The binder, a nanobody, covered a patch of an acyl-CoA thioesterase from Rhodobacterales made up mostly of loops and strands, where nonpolar side chains lay among charged ones and exposed backbone.

Target sequence: MDDSSPLHLLEIAISFGDCDPAGIVYYPNYFRWFDRCFHSYVAARHGGHDALRRALQSRGLGLVSASGRFRTPGLEGELLRVEMRAVNWSKRTMTLGYIARVGERVVIEGEEVRAIFVEDGAGGIRAGSMEPFREMVDG

Starting nanobody sequence: QVQLQESGGGLVQAGGSLRLSCKASGITVSKFIMTWYRQAPGKERELVALISLRDYTYTVDSVKGRFTISRDNVQNTVYLEMNNLKPEDTAVYYCNASLQSRGLDYWGQGTQVTVSS

Backbone model:
């Protein structure tokens, strides 16, 4: 298990409402929590609401893909640590790596790829440059 | 005054079986995630098996198929049935009751299991 500090951390107290009748987290909630972790990360870097609002005014910050490898179930009553472990930038995308765990027990390993979508001048849309957003987040 | 009292440990030959018990007082075992941990000399404490509030059970790969966790709500007791024991199972076994979302975490004193070759 990697003991280095995560780039960003979101703690989730897993409640009854997050779970199916067997007390196991309903799987889409992990993706809601990855999304919250991402937005919290952006907010922490630049007072986030303004930066995110500006990014969305361009057609929006969009999700290209999201995936997860489920290792063990998250359980009602546990405290889940959603850790952002990596951010990798390309010209037109950012790739985010997550580990969510309860203590040393890995629950899910997640990945998101995000892009900024802009109009292409012909009524369509395309992925724009991530560089202005990268500069806002990393400085 | 929460107490978790483990029993059932001892010396056993490889291939043998033991059943550990964790009797609780001051809490109701069905309202907690009940977990067995173990710690061998010079090693970190590791999770072995747990049973959730809704009777979902999880067992780590190294003991899967050999160890079974169960709960008796009438006797307020959690068990760990250990079969086909191996020398690497030698450790102090600890009972834990937790509800981490509410900051509750209780530990027993541990019981020694020694598996001779």
């Amino acid at each position: 298990m990697d003991d280095s500090s995560p780039l960003h951390l979101l703690e989730i107290a897993i409640s009854f409402g997050d779970c199916d009748p067997a007390g196991i987290v309903y799987y889409p909630n992990y993706f809601r929590w990855f999304d919250r972790c991402f937005h919290s990360y952006v907010a922490a870097r630049h007072g986030g609401h303004d930066a995110l609002r500006r990014a969305l005014q361009s057609r929006g910050l969009g999700l290209v893909s999201a995936s997860g490898r489920f290792r063990t179930p998250g359980l009602e009553g546990e405290l889940l640590r959603v850790e952002m472990r990596a951010v990798n930038w390309s010209k037109r995308t950012m790739t985010l790596g997550y580990i969510a765990r309860v203590g040393e027990r890995v629950v899910i390993e997640g990945e998101e790829v995000r892009a900024i979508f802009v109009e292409d001048g012909a009524g369509g849309i395309r992925a724009g440059s991530m560089e202005p957003f990268r500069e806002m987040v990393d400085g | 005054q929460v107490q978790l009292q483990e029993s059932g440990g001892g010396l056993v030959q490889a291939g043998g079986s033991l059943r550990l018990s964790c009797k609780a007082s001051g809490i109701t075992v069905s309202k907690f995630i009940m977990t067995w941990y173990r710690q061998a000399p010079g090693k970190e404490r590791e999770l072995v098996a747990l049973i959730s509030l809704r009777d979902y059970t999880y067992t780590v790969d190294s003991v899967k198929g050999r160890f079974t966790i169960s709960r008796d709500n009438v006797q307020n007791t959690v068990y760990l049935e250990m079969n086909n024991l191996k020398p690497e199972d030698t450790a102090v076994y600890y009972c834990n009751a937790s509800l981490q979302s509410r900051g509750l975490d209780y530990w027993g004193q541990g019981t020694q299991v020694t598996v001779s070759s």

Residues were numbered sequentially along each chain, without an antibody numbering scheme. All structures were predicted, and each effect came from comparing computed interfaces, with nothing measured. Every mutant was built on and compared with the incumbent, the best design up to that point.

## Mutant 1: I33P/Y58W/Q100D/D105N

Versus the starting design, I33P/Y58W/Q100D/D105N was predicted to be the stronger binder, and it became the incumbent. In CDR1, P33 kept isoleucine's contact with target E78 and added L75. In CDR2, W58 stayed on target T72 and exchanged R105 for P73, whose ring suits a broad aromatic face. In CDR3, D100 gave up glutamine's hydrogen bonds to the target backbone at G77 and L79, while N105 grazed target G103.

The pose also shifted. Framework R45 gained a salt bridge with target E104, and framework L47 settled against target T72 and R105. Binder R54 lost its hydrogen bond to target P21, and binder Y56 left target P73 and L75. No single edit could be credited.

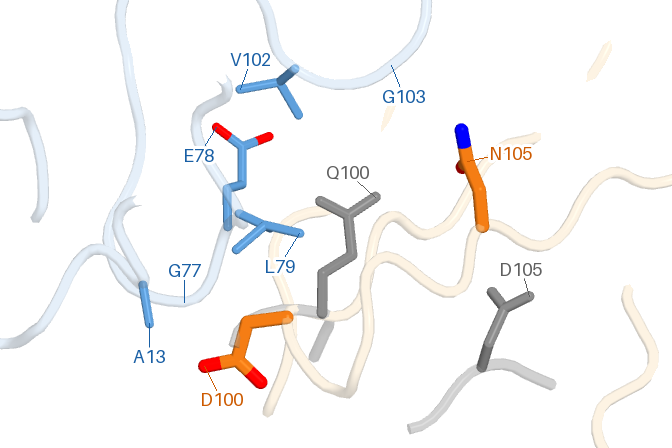
Q100D and D105N near target G77, E78, L79 and G103, with old side chains in gray, new ones in orange and target residues in blue. The close-ups each come from a single predicted structure, whose polar contacts are dashed; the discussion ignores those that don't recur across predictions.

## Mutant 2: P33N/S52I/L53Y/N105D

P33N/S52I/L53Y/N105D appeared to impair predicted binding severely and was discarded. No reliable pose emerged, leaving only the old contacts to interpret. Binder P33 had rested on target L75 and E78. In CDR2, S52 had hydrogen-bonded to the backbone of target A22, and L53 had lain against target E76. Replacing the small, polar serine with isoleucine may have cost that bond, although any of the edits could have contributed.

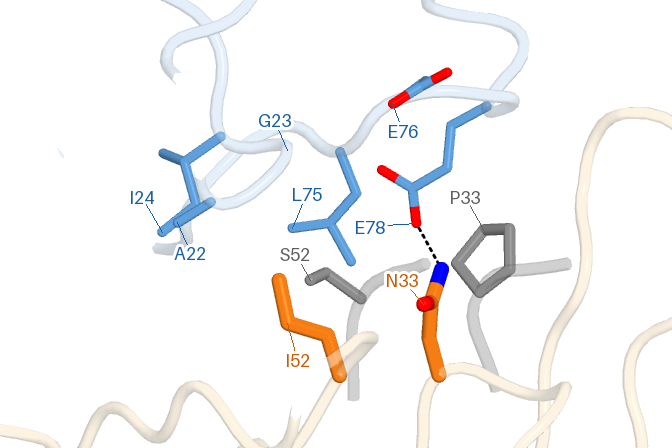
P33N and S52I beside target A22, G23, L75 and E78.

## Mutant 3: L99P/G103S

Put simply, L99P/G103S was predicted to make the nanobody stick more tightly, and both CDR3 edits were carried forward. Binder L99 had only brushed target G77 and L79, whereas P99 formed a backbone hydrogen bond with target L79 and packed against V102. Binder S98 also gained packing on target E78, while S103 made no lasting contact. Proline may have held the loop in a shape suited to pairing with the target strand, but it was not tested alone.

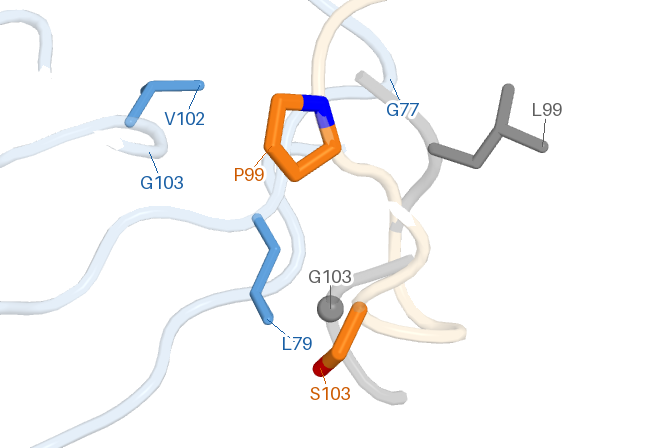
L99P and G103S with target G77, L79, V102 and G103.

## Mutant 4: S98Y/S101V

For this binder, S98Y/S101V hindered modelled binding and was not kept. In CDR3, S98 had hydrogen-bonded to target E78; the tyrosine lay on target V102 and G103 instead. Binder P99 lost both its backbone bond to target L79 and its contact with V102, suggesting that the bulky ring had displaced it. Binder L50 gained a contact with target P73, and V101 remained as peripheral as the serine it replaced.

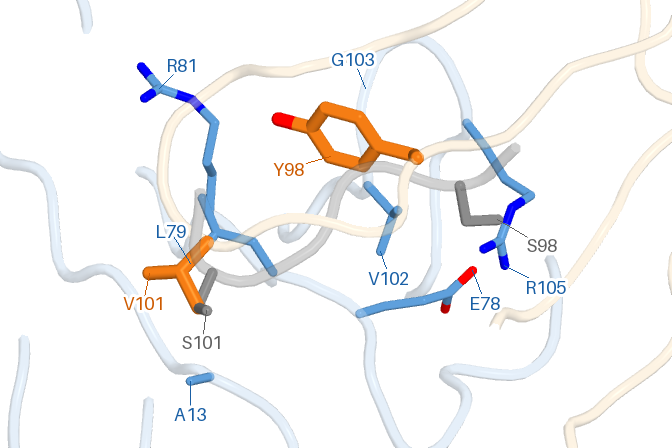
S98Y and S101V among target A13, E78, L79, V102 and G103.

## Mutant 5: L50V/R54Y/Y56V/D100L

Versus the incumbent, L50V/R54Y/Y56V/D100L was computed to be a far weaker binder and was dropped. It could not be placed with confidence. Three edits altered CDR2 contacts: L50 with target L75 and R105, R54 with target A22 and E76, and Y56 with target A22 and I24. Tyrosine cannot reproduce arginine's salt bridge to target E76, and the valines offer less packing surface, so several losses may have added up.

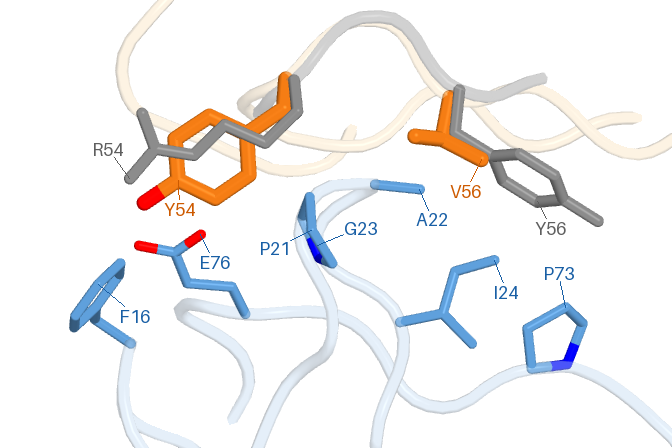
R54Y and Y56V, laid onto the earlier design's pose, near target F16, A22, I24 and E76.

## Mutant 6: D100S/S101F

D100S/S101F appeared to have essentially no effect on predicted binding, so the incumbent stood. Before and after, CDR3 position 100 merely skimmed target G77, E78 and L79, as position 101 did target A13 and L79. Removing a charge and adding a large ring probably mattered little because neither side chain was closely engaged.

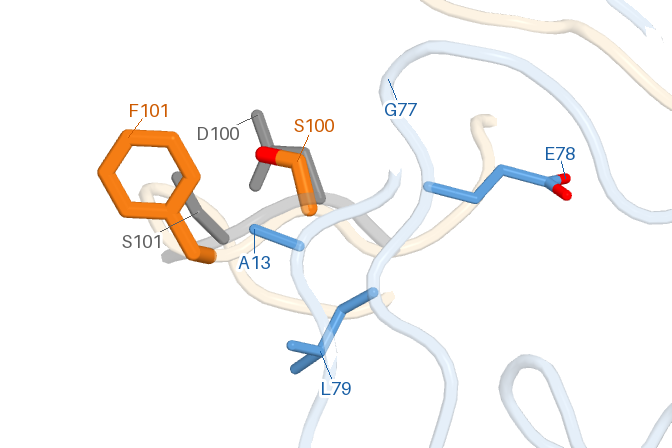
D100S and S101F alongside target A13, G77, E78 and L79.

## Mutant 7: P33T/L50Y/L53Q/Y56F

In short, P33T/L50Y/L53Q/Y56F was expected to make the nanobody stick much less tightly, and it was rejected. All four positions, in CDR1 and CDR2, had packed against the target, together covering its A22, I24, L75, E76, E78 and R105. Tyrosine might have been too large for the space binder L50 occupied, but without a dependable pose the cause remained open.

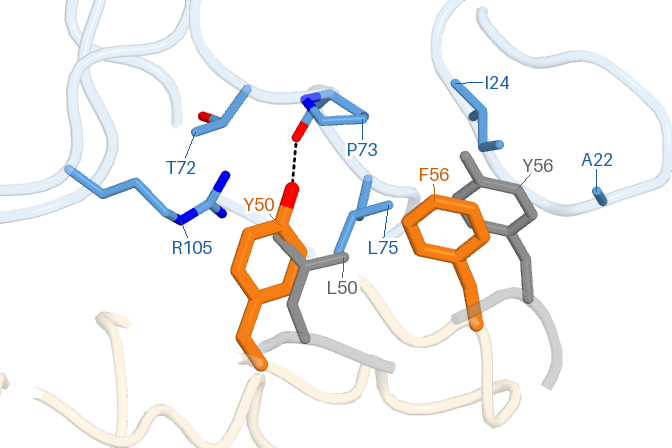
L50Y and Y56F with target A22, I24, L75 and R105.

## Mutant 8: P33Y/S101H

P33Y/S101H greatly hindered computed binding, gave no trustworthy pose and was set aside. Binder P33 had sat against target L75 and E78, whereas S101 had hardly met the target. Because position 101 had already accepted phenylalanine, the CDR1 edit was the likelier cause, perhaps because tyrosine could not fit where the compact proline had.

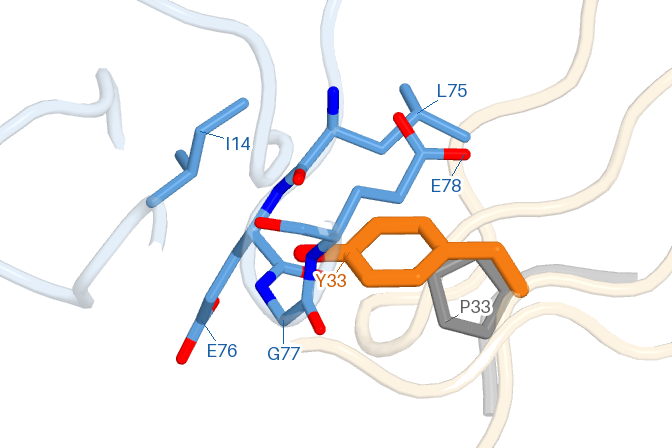
P33Y, laid onto the earlier design's pose, beside target L75, E76, G77 and E78.

## Mutant 9: S98G/S103G

Against the incumbent, S98G/S103G was predicted to be the stronger binder and took its place. In CDR3, G98 gave up serine's hydrogen bond and packing with target E78, and the restored G103 lightly touched target L79. The gains lay elsewhere: binder L50, P99 and S101 picked up packing on target P73, G103 and A13, respectively, although binder S52 left target L75. The glycines may have let the loop settle more closely, outweighing the lost bond.

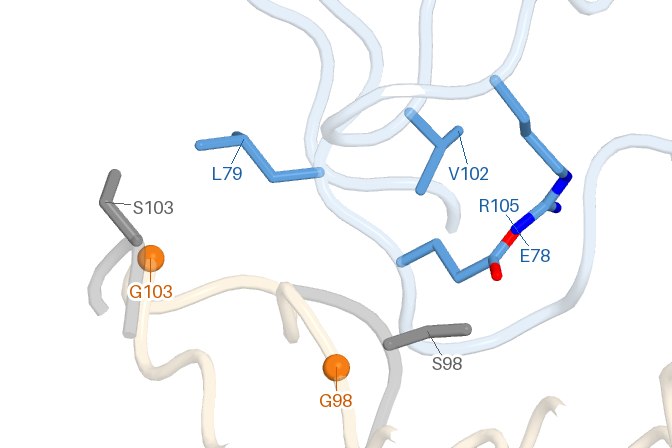
S98G and S103G near target E78, L79 and V102.

## Mutant 10: D100E/S101Y

D100E/S101Y seemed to leave modelled binding about unchanged and was not adopted. In CDR3, E100 stayed at the fringe of target G77, E78 and L79. Binder Y101 preserved both serine's packing on target A13 and its backbone hydrogen bond with G77. A bond between backbones needs no particular side chain, which probably explained the tolerance.

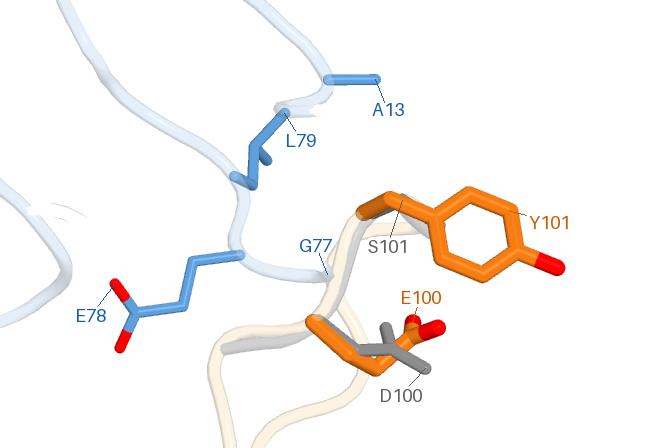
D100E and S101Y beside target A13, G77, E78 and L79.

## Mutant 11: P33V/S52M/L53Y/Y56G

Put plainly, P33V/S52M/L53Y/Y56G made the predicted grip on the target much looser, and the incumbent remained. The mutant had no well-defined pose. In CDR2, methionine lacked the hydroxyl of S52, which had bonded to the backbone of target A22, and glycine removed the ring that had covered target A22 and I24. These plausible losses could not be separated from the changes at binder P33 and L53, which had faced target E76 to E78.

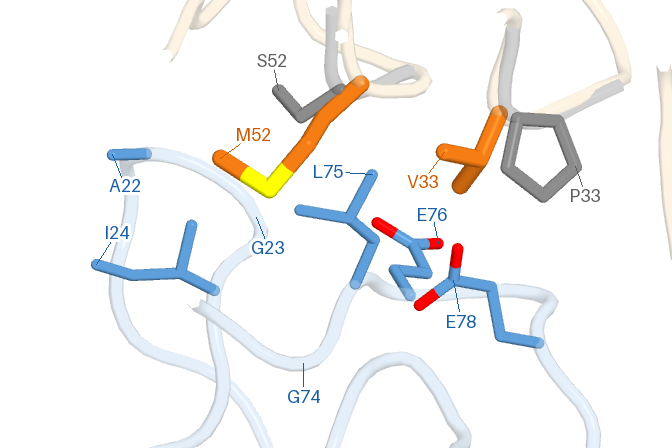
S52M and P33V, laid onto the earlier design's pose, near target A22, G23, L75 and E78.

## Mutant 12: P33V/L53R/P99Q/D100Q

For this nanobody, P33V/L53R/P99Q/D100Q sharply hindered predicted binding and was discarded. The edits spanned all three CDRs, and no credible complex resulted. Binder P33 had contacted target G77 and E78, and binder P99 had engaged target L79, V102 and G103, so losing both prolines may have loosened two loops at once. Arginine at position 53 could in principle have paired with target E76, but any such benefit did not rescue the mutant.

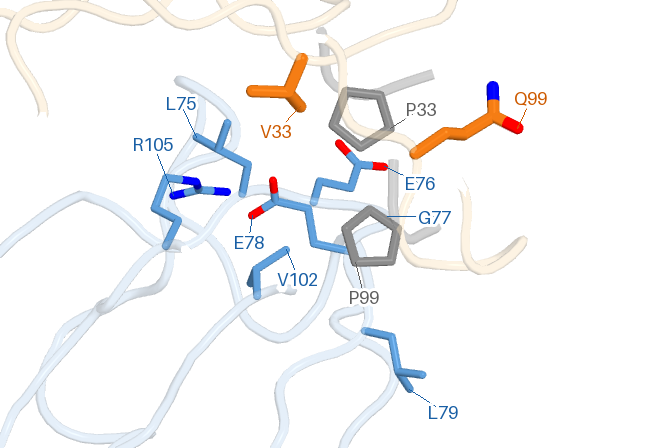
P33V and P99Q with target G77, E78, L79 and V102.

## Mutant 13: P33Y/P99S

Compared with the incumbent, P33Y/P99S was expected to be a much weaker binder and was not retained. It replaced the same CDR1 and CDR3 prolines, which had met the target strand from G77 to L79, and its placement was uncertain. Serine could still offer a backbone carbonyl to target L79, but lacks proline's rigidity and nonpolar ring. Its share of the loss was unclear, since P33Y had also featured in mutant 8.

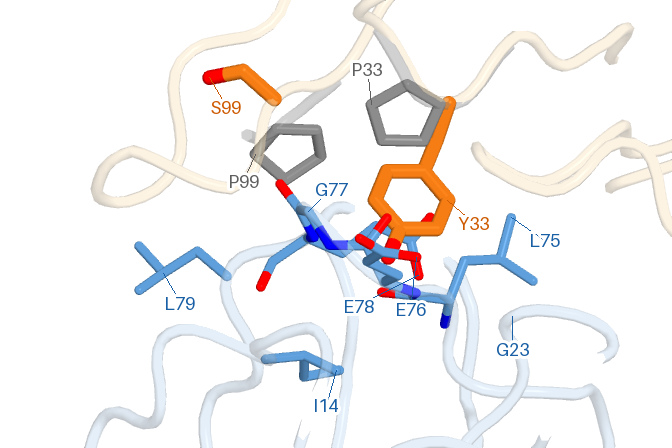
P33Y and P99S, laid onto the earlier design's pose, beside target L75, G77, E78 and L79.

## Mutant 14: P33Q/S101N

P33Q/S101N appeared to impair computed binding heavily, yielded no reliable pose and was dropped. In CDR3, the contacts of position 101 with target A13 and G77 had survived a change to tyrosine. Suspicion therefore fell on CDR1, where a flexible, polar glutamine replaced the ring lying against target G77 and E78, though an effect of the asparagine was not excluded.

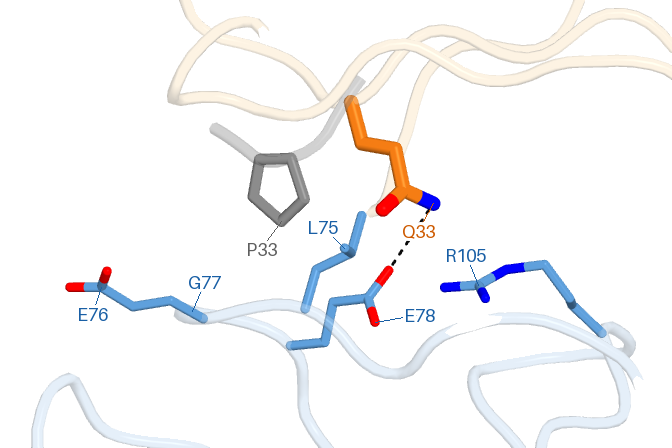
P33Q next to target L75, G77 and E78.

## Mutant 15: P33K/R54V

In brief, P33K/R54V was predicted to make the binder hold far less tightly, and it was rejected. In CDR2, R54 had packed against target F16, A22 and G23 and formed a salt bridge with E76; valine has neither that reach nor that charge. The CDR1 lysine, at a position facing acidic target E78, evidently did not compensate. No pose was certain enough to apportion the loss.

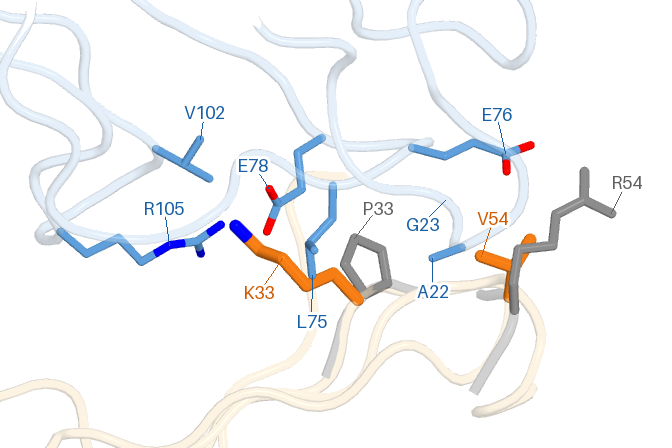
R54V and P33K, laid onto the earlier design's pose, near target A22, G23, E76 and E78.

## Mutant 16: L50R/Y56F

L50R/Y56F strongly hindered modelled binding, leaving no dependable pose, and the incumbent was kept. In CDR2, L50 had nestled against target P73, L75 and R105. Arginine there would bring a positive charge onto nonpolar surface and close to another arginine, making it the likelier cause. Y56F retained a ring for target A22 and I24, but was never tested alone.

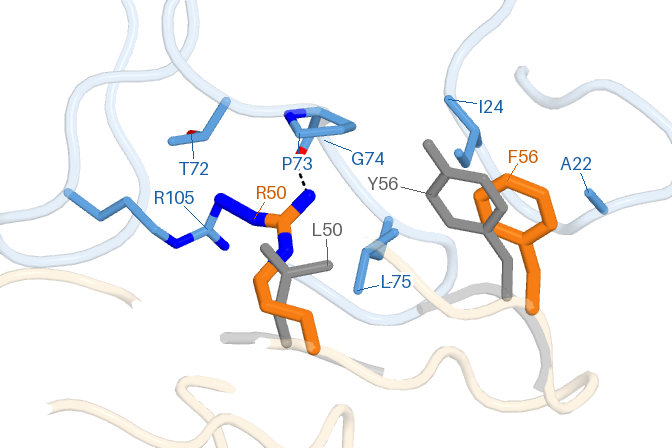
L50R and Y56F among target A22, I24, P73, L75 and R105.

## The final design and the target's preferences

The best design was mutant 9, which carried I33P/Y58W/S98G/L99P/Q100D/D105N relative to the start. It was predicted to bind far better than the starting nanobody, with a confidently modelled interface.

Final sequence: QVQLQESGGGLVQAGGSLRLSCKASGITVSKFPMTWYRQAPGKERELVALISLRDYTWTVDSVKGRFTISRDNVQNTVYLEMNNLKPEDTAVYYCNAGPDSRGLNYWGQGTQVTVSS

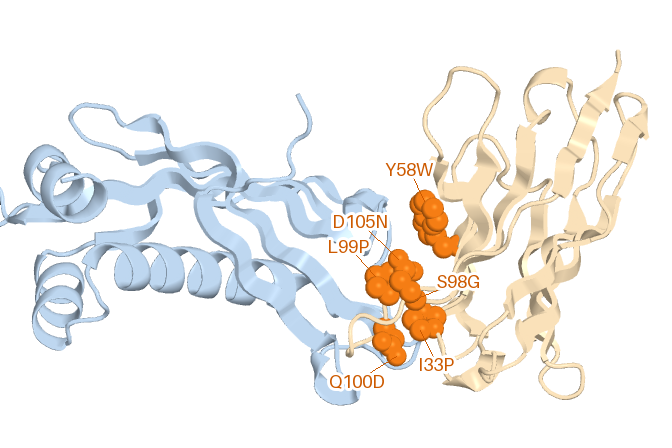
The whole final complex, with the target in pale blue, the binder in pale orange and side chains that differ from the start as orange spheres.

The predictions favored compact residues along the target strand from G77 to L79: proline at binder positions 33 and 99 and glycine at 98, with backbone hydrogen bonds from 99 and 101. Positions 100 and 101 accepted varied side chains.

Against the target loops, the favored binder offered nonpolar L47, L50 and W58 to the surface formed by target T72, P73, L75 and R105. It placed a small hydrogen-bonding residue at 52 and an aromatic ring at 56 against target A22 to I24, and leucine at 53 against target E76. Binder R54 and R45 paired with target E76 and E104, respectively, and framework W107 also packed on the latter.

The predictions argued against bulk at binder position 98, large or charged replacements for L50, large nonpolar residues at 52, loss of the arginine at 54 and, most consistently, replacing P33 once it was in place. Because every mutant combined edits, each of these preferences remained an inference.